How does an antibody grip a surface where acids and bases sit side by side, hydrophobic side chains are scattered, and much of the rest is small residues and loop backbone? That was the chemical problem posed by this site on YbcJ, a putative RNA-binding protein from Escherichia coli.

The target sequence was: MATFSLGKHPHVELCDLLKLEGWSESGAQAKIAIAEGQVKVDGAVETRKRCKIVAGQTVSFAGHSVQVVA

The starting antibody Fv was: VH: EVQLVQSGAEVKKPGSSVKVSCKASGGNFSDYDFSWVRQAPGQGLEWMGVIILRYDRTNYAQKFQGRVTITADESTSTAYMELSSLRSEDTAVYYCARPGEDSDSIFGIAYWGQGTLVTVSS VL: NFMLTQPHSVSESPGKTVTISCTRSSGDGPIPYSQWYQQRPGSAPTTVIYDLSDRLSGVPDRFSGSIDSSSNSASLTISGLKTEDEADYYCQSIDRKKGEAVFGGGTKLTVL

The predicted pose of the binder on its target:
Amino acid sequence: MATFSLGKHPHVELCDLLKLEGWSESGAQAKIAIAEGQVKVDGAVETRKRCKIVAGQTVSFAGHSVQVVA
Amino acid sequence: EVQLVQSGAEVKKPGSSVKVSCKASGGNFSDYDFSWVRQAPGQGLEWMGVIILRYDRTNYAQKFQGRVTITADESTSTAYMELSSLRSEDTAVYYCARPGEDSDSIFGIAYWGQGTLVTVSS
Amino acid sequence: NFMLTQPHSVSESPGKTVTISCTRSSGDGPIPYSQWYQQRPGSAPTTVIYDLSDRLSGVPDRFSGSIDSSSNSASLTISGLKTEDEADYYCQSIDRKKGEAVFGGGTKLTVL
């Protein structure tokens, strides 16, 4: 499973994670995908565009998956 | 004013490494992403990777994974790209690049360095 | 395979209008923005279109970008062509499978 490191930050917003991973081409497209229910956090659909994702959580979208780590 | 000033041209032997520098001015260095793009003679542009300073992350093109290392030094406002195990096909002009202020596009480029020619020959 | 397809070359007379297309592989979803770079021979690239809302300082307003979702393409349109517009033009998008930026193959514009 690929990982997303938070570095020195306590969390990452869901829409920003999609941008930083390159799974979305823009912030606007990331927010649309989330609002439309295309993104899962820990296996459940998440529609909150700015949901705070913390270490230990898994995010999946469009056949991609990462585990968020410290 | 935004400027990206790169180190000078280099001639390298196959099997060696090269490290190109890119000194940035304008804006707060740690707020930006710095991309590296290369162009072999007579060829198109090829994306190599990016450093995302806000999150201490790097993303590398799969083609270069394992050979490229992108770093930055905040105290000197300088980004670096190091390419190891050089081959003749790595002969190219290497560009550093930066997004614009408040861009919504990912990996988009607003400002380009002048380029650094790296020649790999025996 | 992800691909950004541009015509290899286009030509047009001074004062006329040219459109350069950039088509993304089918199945990758609609292209969401127009991002274009100009490169004159022997020079570094420069950005001409950066997000549809931003044209960088010094870029003439005769350069414009557009999106056509029905054909999964972006276009660069240059009106009032000048001989100084003769250059290579590259579009850019994201390969979402790999999480990488990808450039189109480039289009050589000749102003006759």

Every structure and every effect on binding here was computed, and none was measured. Numbering ran sequentially along each chain, without an antibody scheme. Binder residues carry the label heavy or light, and all others belong to the target. Each mutant was built from, and compared with, the best design so far, the incumbent.

## Mutant 1

Heavy I106L + light I94A gave a predicted loss. The edits moved a side-chain branch in CDR-H3 and trimmed a hydrophobic residue in CDR-L3. Neither the start nor the mutant could be placed reliably on the target, so contacts offered no explanation.

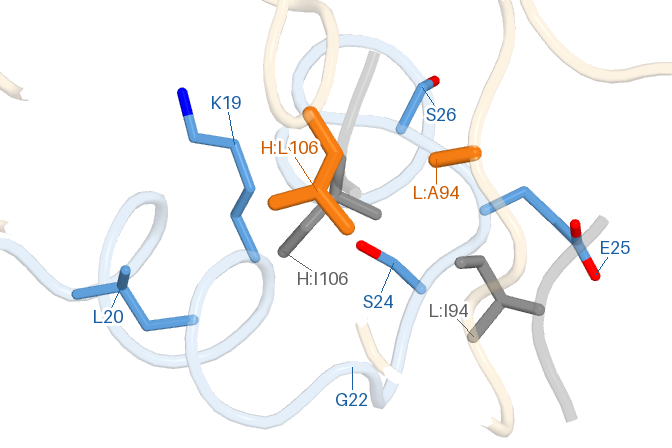
Heavy I106L + light I94A by target Lys19, Leu20 and Glu25, with old side chains gray, new ones orange and target residues blue. Here and below, any dashes link polar atoms that lie close in one sampled model; a bond that most other predictions lack is treated as absent in the text.

## Mutant 2

Heavy D56F + heavy S105N also brought a predicted loss. An acid in CDR-H2 became aromatic and a serine in CDR-H3 became a larger amide, but the poses were too uncertain to interpret.

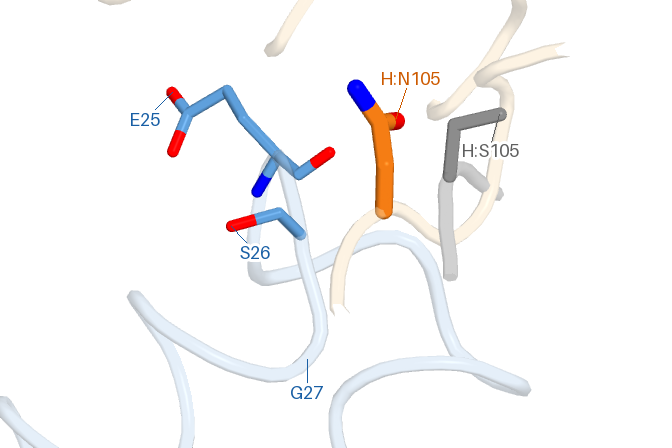
Heavy S105N beside target Glu25, Ser26 and Gly27.

## Mutant 3

For heavy I106L + light P32S, the predicted loss was slight. The leucine now came with a serine in place of a rigid CDR-L1 proline, again without a dependable pose.

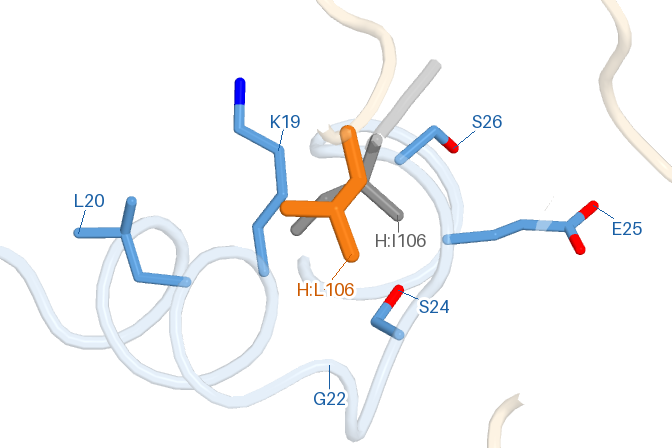
Heavy I106L near target Lys19, Leu20 and Glu25.

## Mutant 4

Heavy Y55S + light R96N produced a predicted loss. CDR-H2 gave up a ring and CDR-L3 a positive charge. The binding geometry stayed unresolved, and the start remained the incumbent.

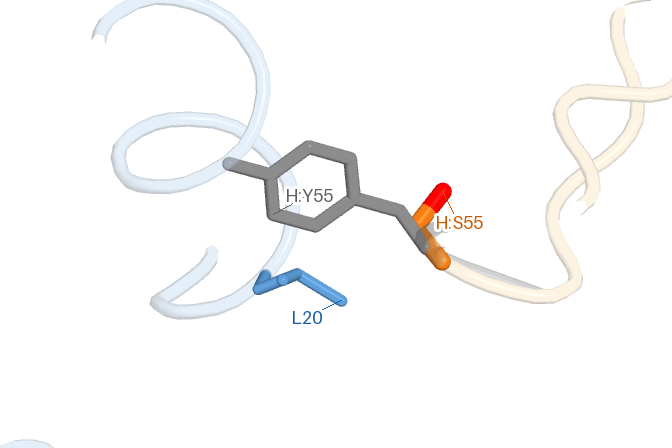
Heavy Y55S by target Leu20, with the old binder overlaid on the new pose.

## Mutant 5

Light G99K delivered a predicted gain and became the incumbent. A credible pose emerged, in which light Lys99 of CDR-L3 lay against Glu21, on a target helix, and formed a salt bridge with it. Glycine had no side chain to offer that acid, so the new charge pair plausibly helped locate the antibody.

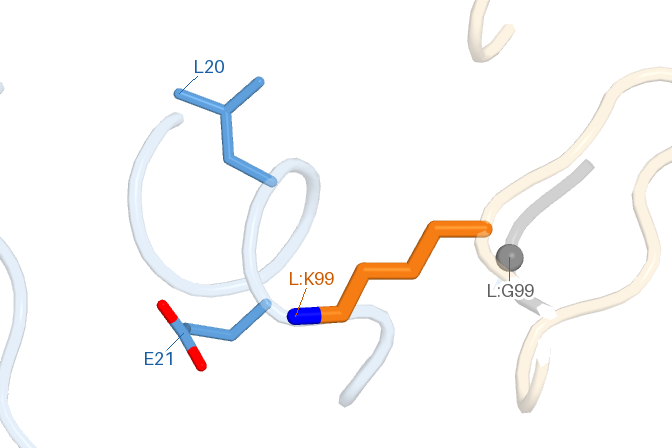
Light G99K by target Leu20 and Glu21, with the old binder overlaid on the new pose.

## Mutant 6

With heavy R57K + heavy I106L came a predicted gain, and both edits were kept. In CDR-H2, heavy Lys57 preserved the arginine's contact with Phe4 and its hydrogen bond to the Ser5 backbone. Heavy Ile106 had touched Lys19, Glu25 and Ser26, whereas the leucine settled on Lys19 and Leu20, arguably better company for a hydrocarbon.

Elsewhere, heavy Tyr55 reached Phe4 and Leu6, while salt bridges from heavy Asp104 to Lys31 and light Arg96 to Glu25 disappeared. Hydrophobic packing may have outweighed those charge pairs, though neither edit could be credited alone.

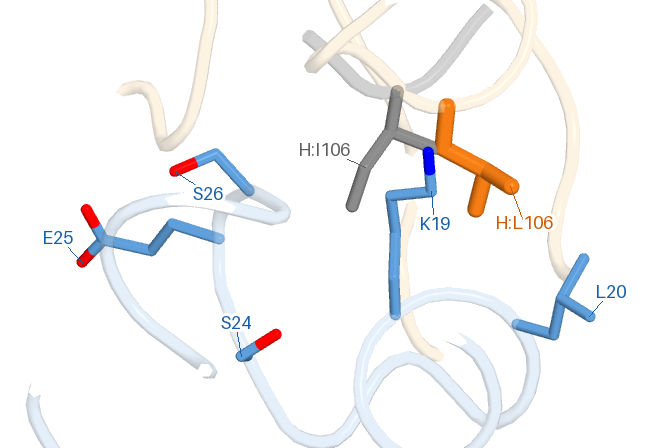
Heavy I106L among target Lys19, Leu20, Glu25 and Ser26.

## Mutant 7

Heavy K57L + light P32K led to a predicted loss. Heavy Leu57 touched Phe4 and Leu20 but, lacking a side-chain donor, dropped the bond to Ser5. Light Lys32 kept the proline's contact with Glu25 and added a hydrogen bond through its own backbone. The missing Ser5 bond, or the departure of heavy Tyr55 from Phe4 and Leu6, may have contributed.

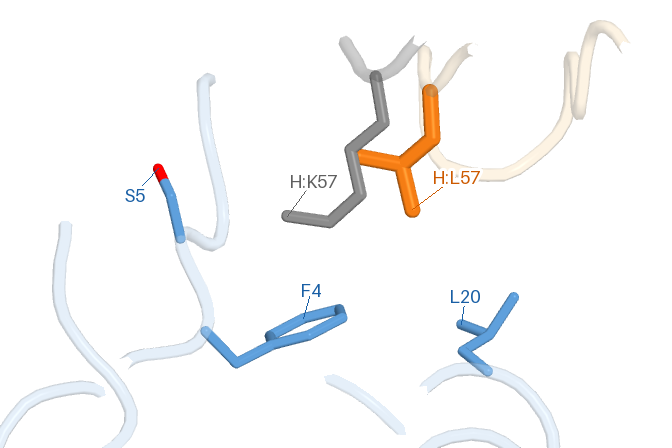
Heavy K57L with target Phe4, Ser5 and Leu20.

## Mutant 8

Heavy R54K + light P32S left predicted binding essentially unchanged, and the incumbent stood. In CDR-H2, heavy Lys54 stayed against His9, bonded to it through its own backbone and added a salt bridge to Asp16. Light Ser32 replaced packing against Glu25 with hydrogen bonds. Heavy Tyr55 left Phe4 and Leu6, so the changes may have cancelled.

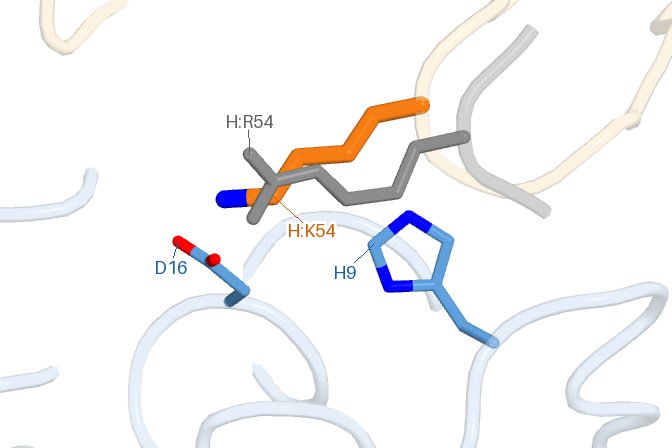
Heavy R54K with target His9 and Asp16.

## Mutant 9

On its own, light Y33L caused a predicted loss. The CDR-L1 tyrosine had rested on Ser26, whereas leucine only grazed Glu25, perhaps for lack of reach. Heavy-chain contacts shifted too, with heavy Tyr55 again leaving Phe4 and Leu6.

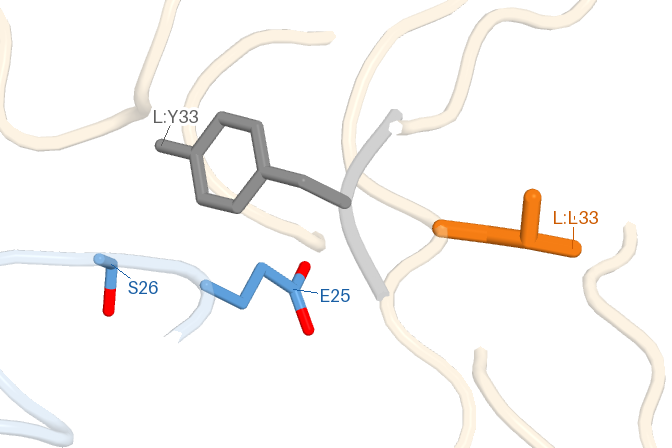
Light Y33L beside target Glu25 and Ser26.

## Mutant 10

Heavy R54K alone was neutral in the prediction and was not kept. Lysine leaned on His9 as arginine had, suggesting that either long, basic side chain could serve. Elsewhere, heavy Asp56 gained a salt bridge to Lys8 and heavy Leu106 slipped off Leu20.

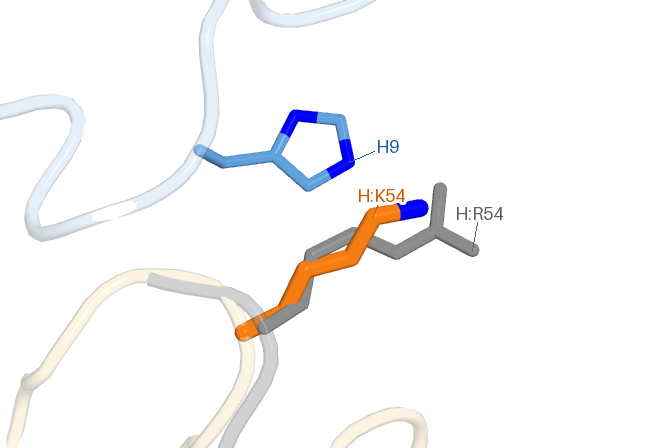
Heavy R54K next to target His9.

## Mutant 11

Heavy N28T + light Y33L ended in a predicted loss. Heavy position 28, in CDR-H1, made no consistent contact before or after, while light Leu33 gave up Ser26 and found no stable replacement. Given mutant 9, the light edit was the likelier cause.

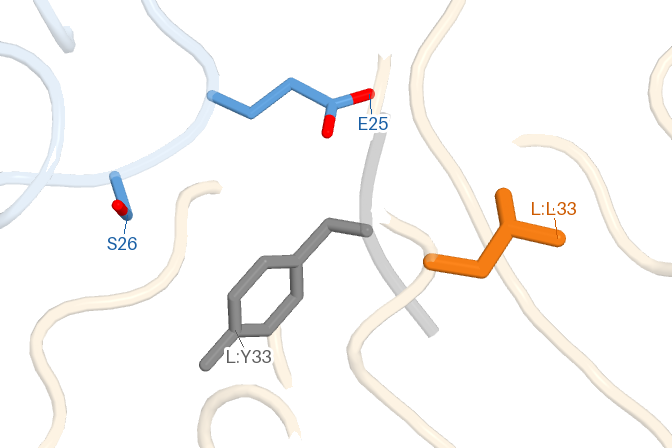
Light Y33L near target Glu25 and Ser26.

## Mutant 12

Light P32S + light Y33L made no appreciable predicted difference, so the incumbent stayed. Where proline had simply touched Glu25, light Ser32 hydrogen-bonded to Glu25 and Gln29, and light Leu33 now reached both Glu25 and Ser26. The more flexible serine may have let the loop accommodate its neighbour.

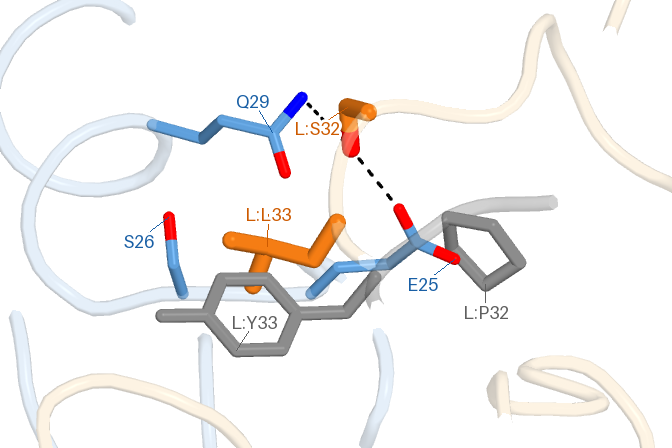
Light P32S + light Y33L with target Glu25, Ser26 and Gln29.

## Mutant 13

A predicted loss followed heavy R54Q + light K99R.

Heavy Gln54 retained His9, and light Arg99 kept the Glu21 salt bridge while adding a bond to that residue's backbone and contact with Gly22. These local contacts did not explain the result, although heavy Lys57 lost its bond to Ser5 and heavy Tyr55 left Leu6.

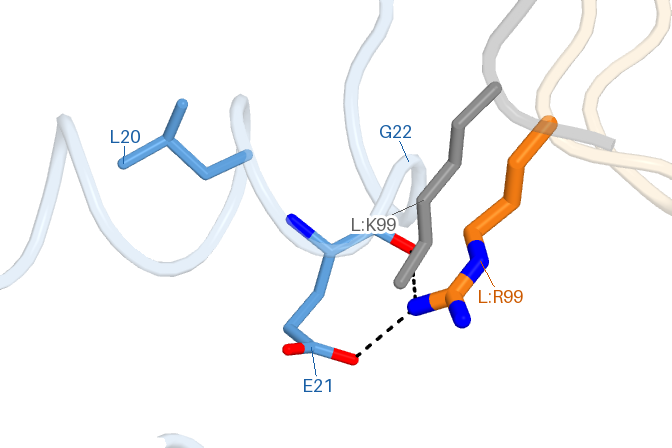
Light K99R by target Leu20, Glu21 and Gly22.

## Mutant 14

Heavy D104Q + light P32R registered a predicted loss. In CDR-H3, the heavy Asp104 side chain had hydrogen-bonded to the backbone of Gly27 and Ala28; the glutamine side chain held only Ala28. Those residues begin a helix, where exposed backbone NH groups generally favor a negative charge, so removing the acid may have hurt. Light Arg32, which kept Glu25 and added Gln29, could also have contributed.

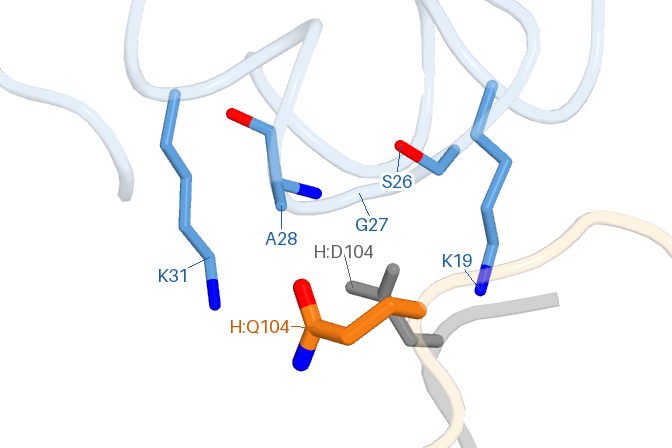
Heavy D104Q near target Gly27, Ala28 and Lys31.

## Mutant 15

Heavy S105E + light R96Y yielded a predicted gain and became the incumbent. Heavy Ser105 had merely brushed Lys19. The glutamate lay against Ser26 and Gly27 and hydrogen-bonded to the backbone of Gly27 and Ala28, apparently capping the helix, while heavy Asp104 regained its salt bridge to Lys31.

In CDR-L3, light Arg96 had contacted Gly22, Ser24 and Glu25. The tyrosine covered Lys19, Gly22, Glu25 and Ser26, a stretch whose small residues plausibly suited a flat ring. This mutant alone could not apportion the credit.

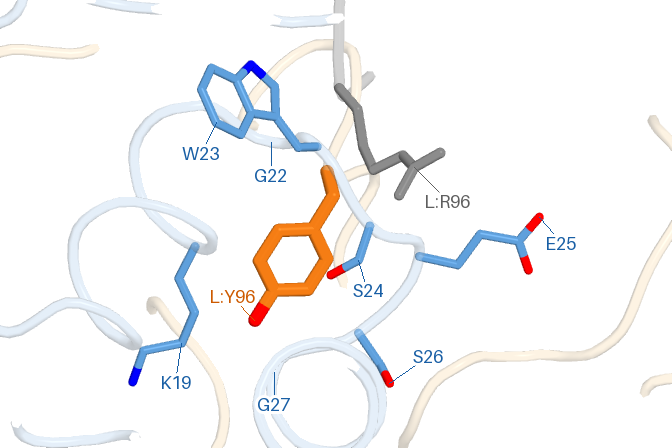
Light R96Y among target Lys19, Gly22, Glu25 and Ser26.

## Mutant 16

Heavy E105S, a single reversion, caused a large predicted loss. The hydrogen bonds to Gly27 and Ala28 vanished, and serine again only skimmed Lys19. Light Tyr96 also lost touch with Lys19. This isolated the glutamate's importance, which probably lay in having both the length and the charge to cap the helix.

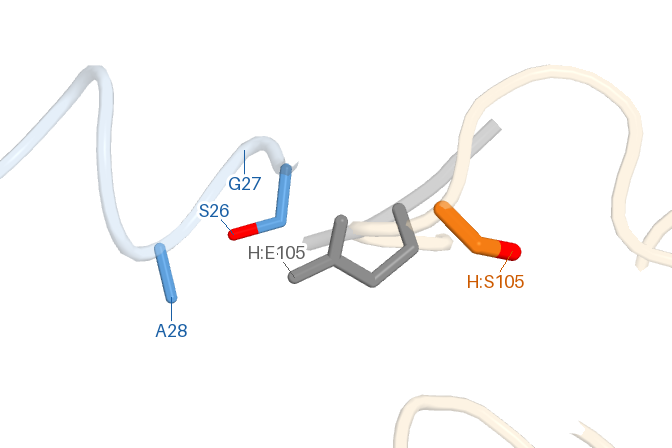
Heavy E105S beside target Ser26, Gly27 and Ala28.

## Mutant 17

Heavy R54K + light Y96R came out as a predicted loss. Heavy Lys54 traded packing against His9 for a hydrogen bond to it and salt bridges to Glu13 and Asp16. Light Arg96 bonded to the backbone of Ser24 and Glu25 but missed Lys19. The added polar contacts seemed not to make up for the ring.

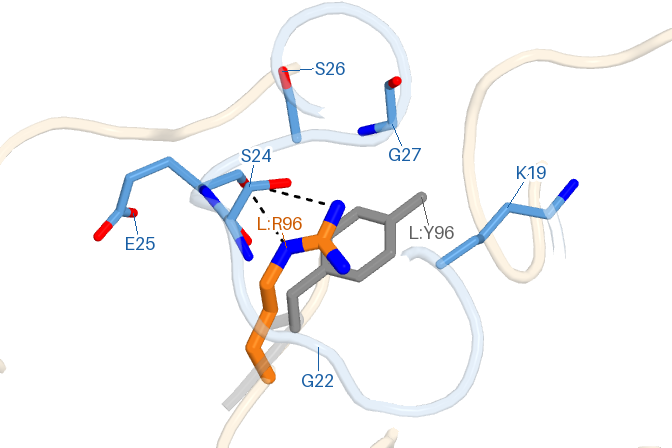
Light Y96R with target Lys19, Ser24 and Glu25.

## Mutant 18

Light G29M + light Y33L was probably a predicted loss. In CDR-L1, light Met29 just brushed Glu25, where glycine had made no lasting contact. Light position 33 now had no consistent contact as either residue. Light Pro32 lost Ser26, hinting at a loop shift, but the contacts explained little.

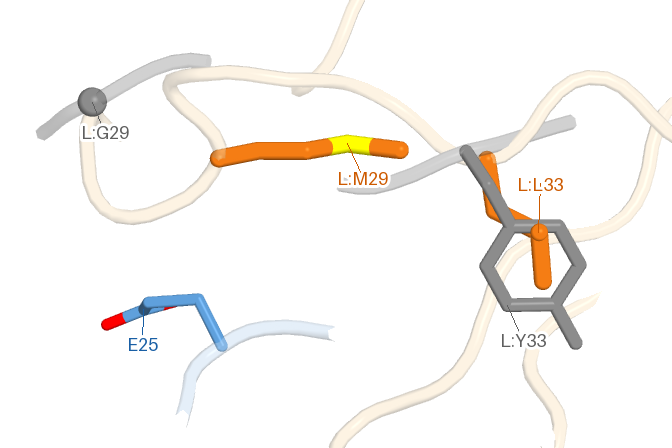
Light G29M + light Y33L by target Glu25, with the old binder overlaid on the new pose.

## Mutant 19

Light Y96R by itself gave a predicted loss. Arginine formed a salt bridge with Glu25 and a hydrogen bond to the Gly22 backbone, yet surrendered the tyrosine's contacts with Lys19 and Ser26. Heavy Leu106 and light Lys99 also let go of Leu20. Broad aromatic packing therefore appeared more valuable here than a charge pair, which must compete with water.

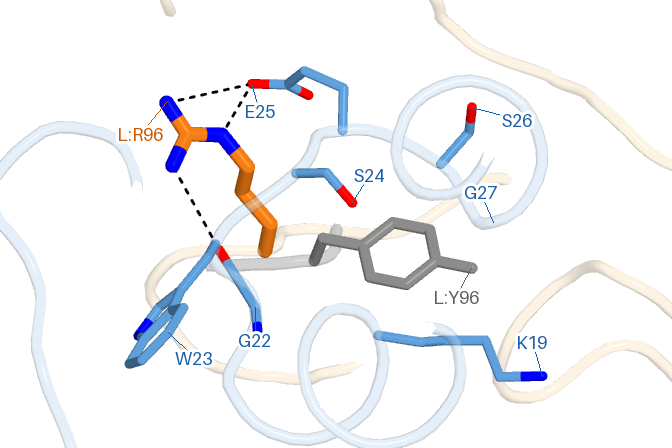
Light Y96R among target Lys19, Gly22, Glu25 and Ser26.

## What the target asked for

The best design overall was mutant 15, carrying heavy R57K + S105E + I106L and light R96Y + G99K. It showed a large predicted gain over the start, with an interface modelled at moderate confidence.

Its sequence was: VH: EVQLVQSGAEVKKPGSSVKVSCKASGGNFSDYDFSWVRQAPGQGLEWMGVIILRYDKTNYAQKFQGRVTITADESTSTAYMELSSLRSEDTAVYYCARPGEDSDELFGIAYWGQGTLVTVSS VL: NFMLTQPHSVSESPGKTVTISCTRSSGDGPIPYSQWYQQRPGSAPTTVIYDLSDRLSGVPDRFSGSIDSSSNSASLTISGLKTEDEADYYCQSIDYKKKEAVFGGGTKLTVL

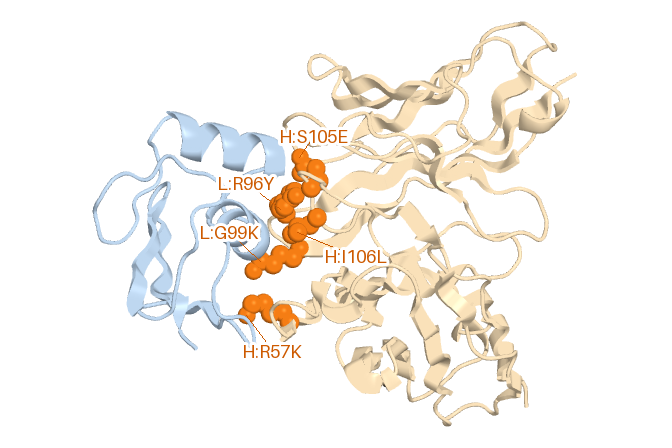
The whole final complex, with the target pale blue, the binder pale orange and side chains that differ from the start as orange spheres.

The predictions most clearly favored three residues: glutamate at heavy 105 for the backbone of Gly27 and Ala28, tyrosine at light 96 for the surface from Lys19 to Ser26, and lysine at light 99 for Glu21. With less direct evidence, they favored an acid at heavy 104 facing Lys31, leucine at heavy 106 against Lys19 and Leu20, and a hydrogen-bond donor at heavy 57 for Ser5.

The rest of the modelled interface set the aromatic heavy Tyr55 among Phe4, Leu6, His9, Val12 and Leu20, light Pro32 against Glu25 and Ser26, and the framework's heavy Glu74 opposite Lys8. Heavy position 54, by His9, accepted arginine or lysine.

The predictions argued against serine at heavy 105, arginine at light 96 and leucine at light 33, the last tolerated only beside light Ser32. They also warned against judging an edit by its added salt bridges, since several mutants gained these while giving up packing and showed no predicted gain.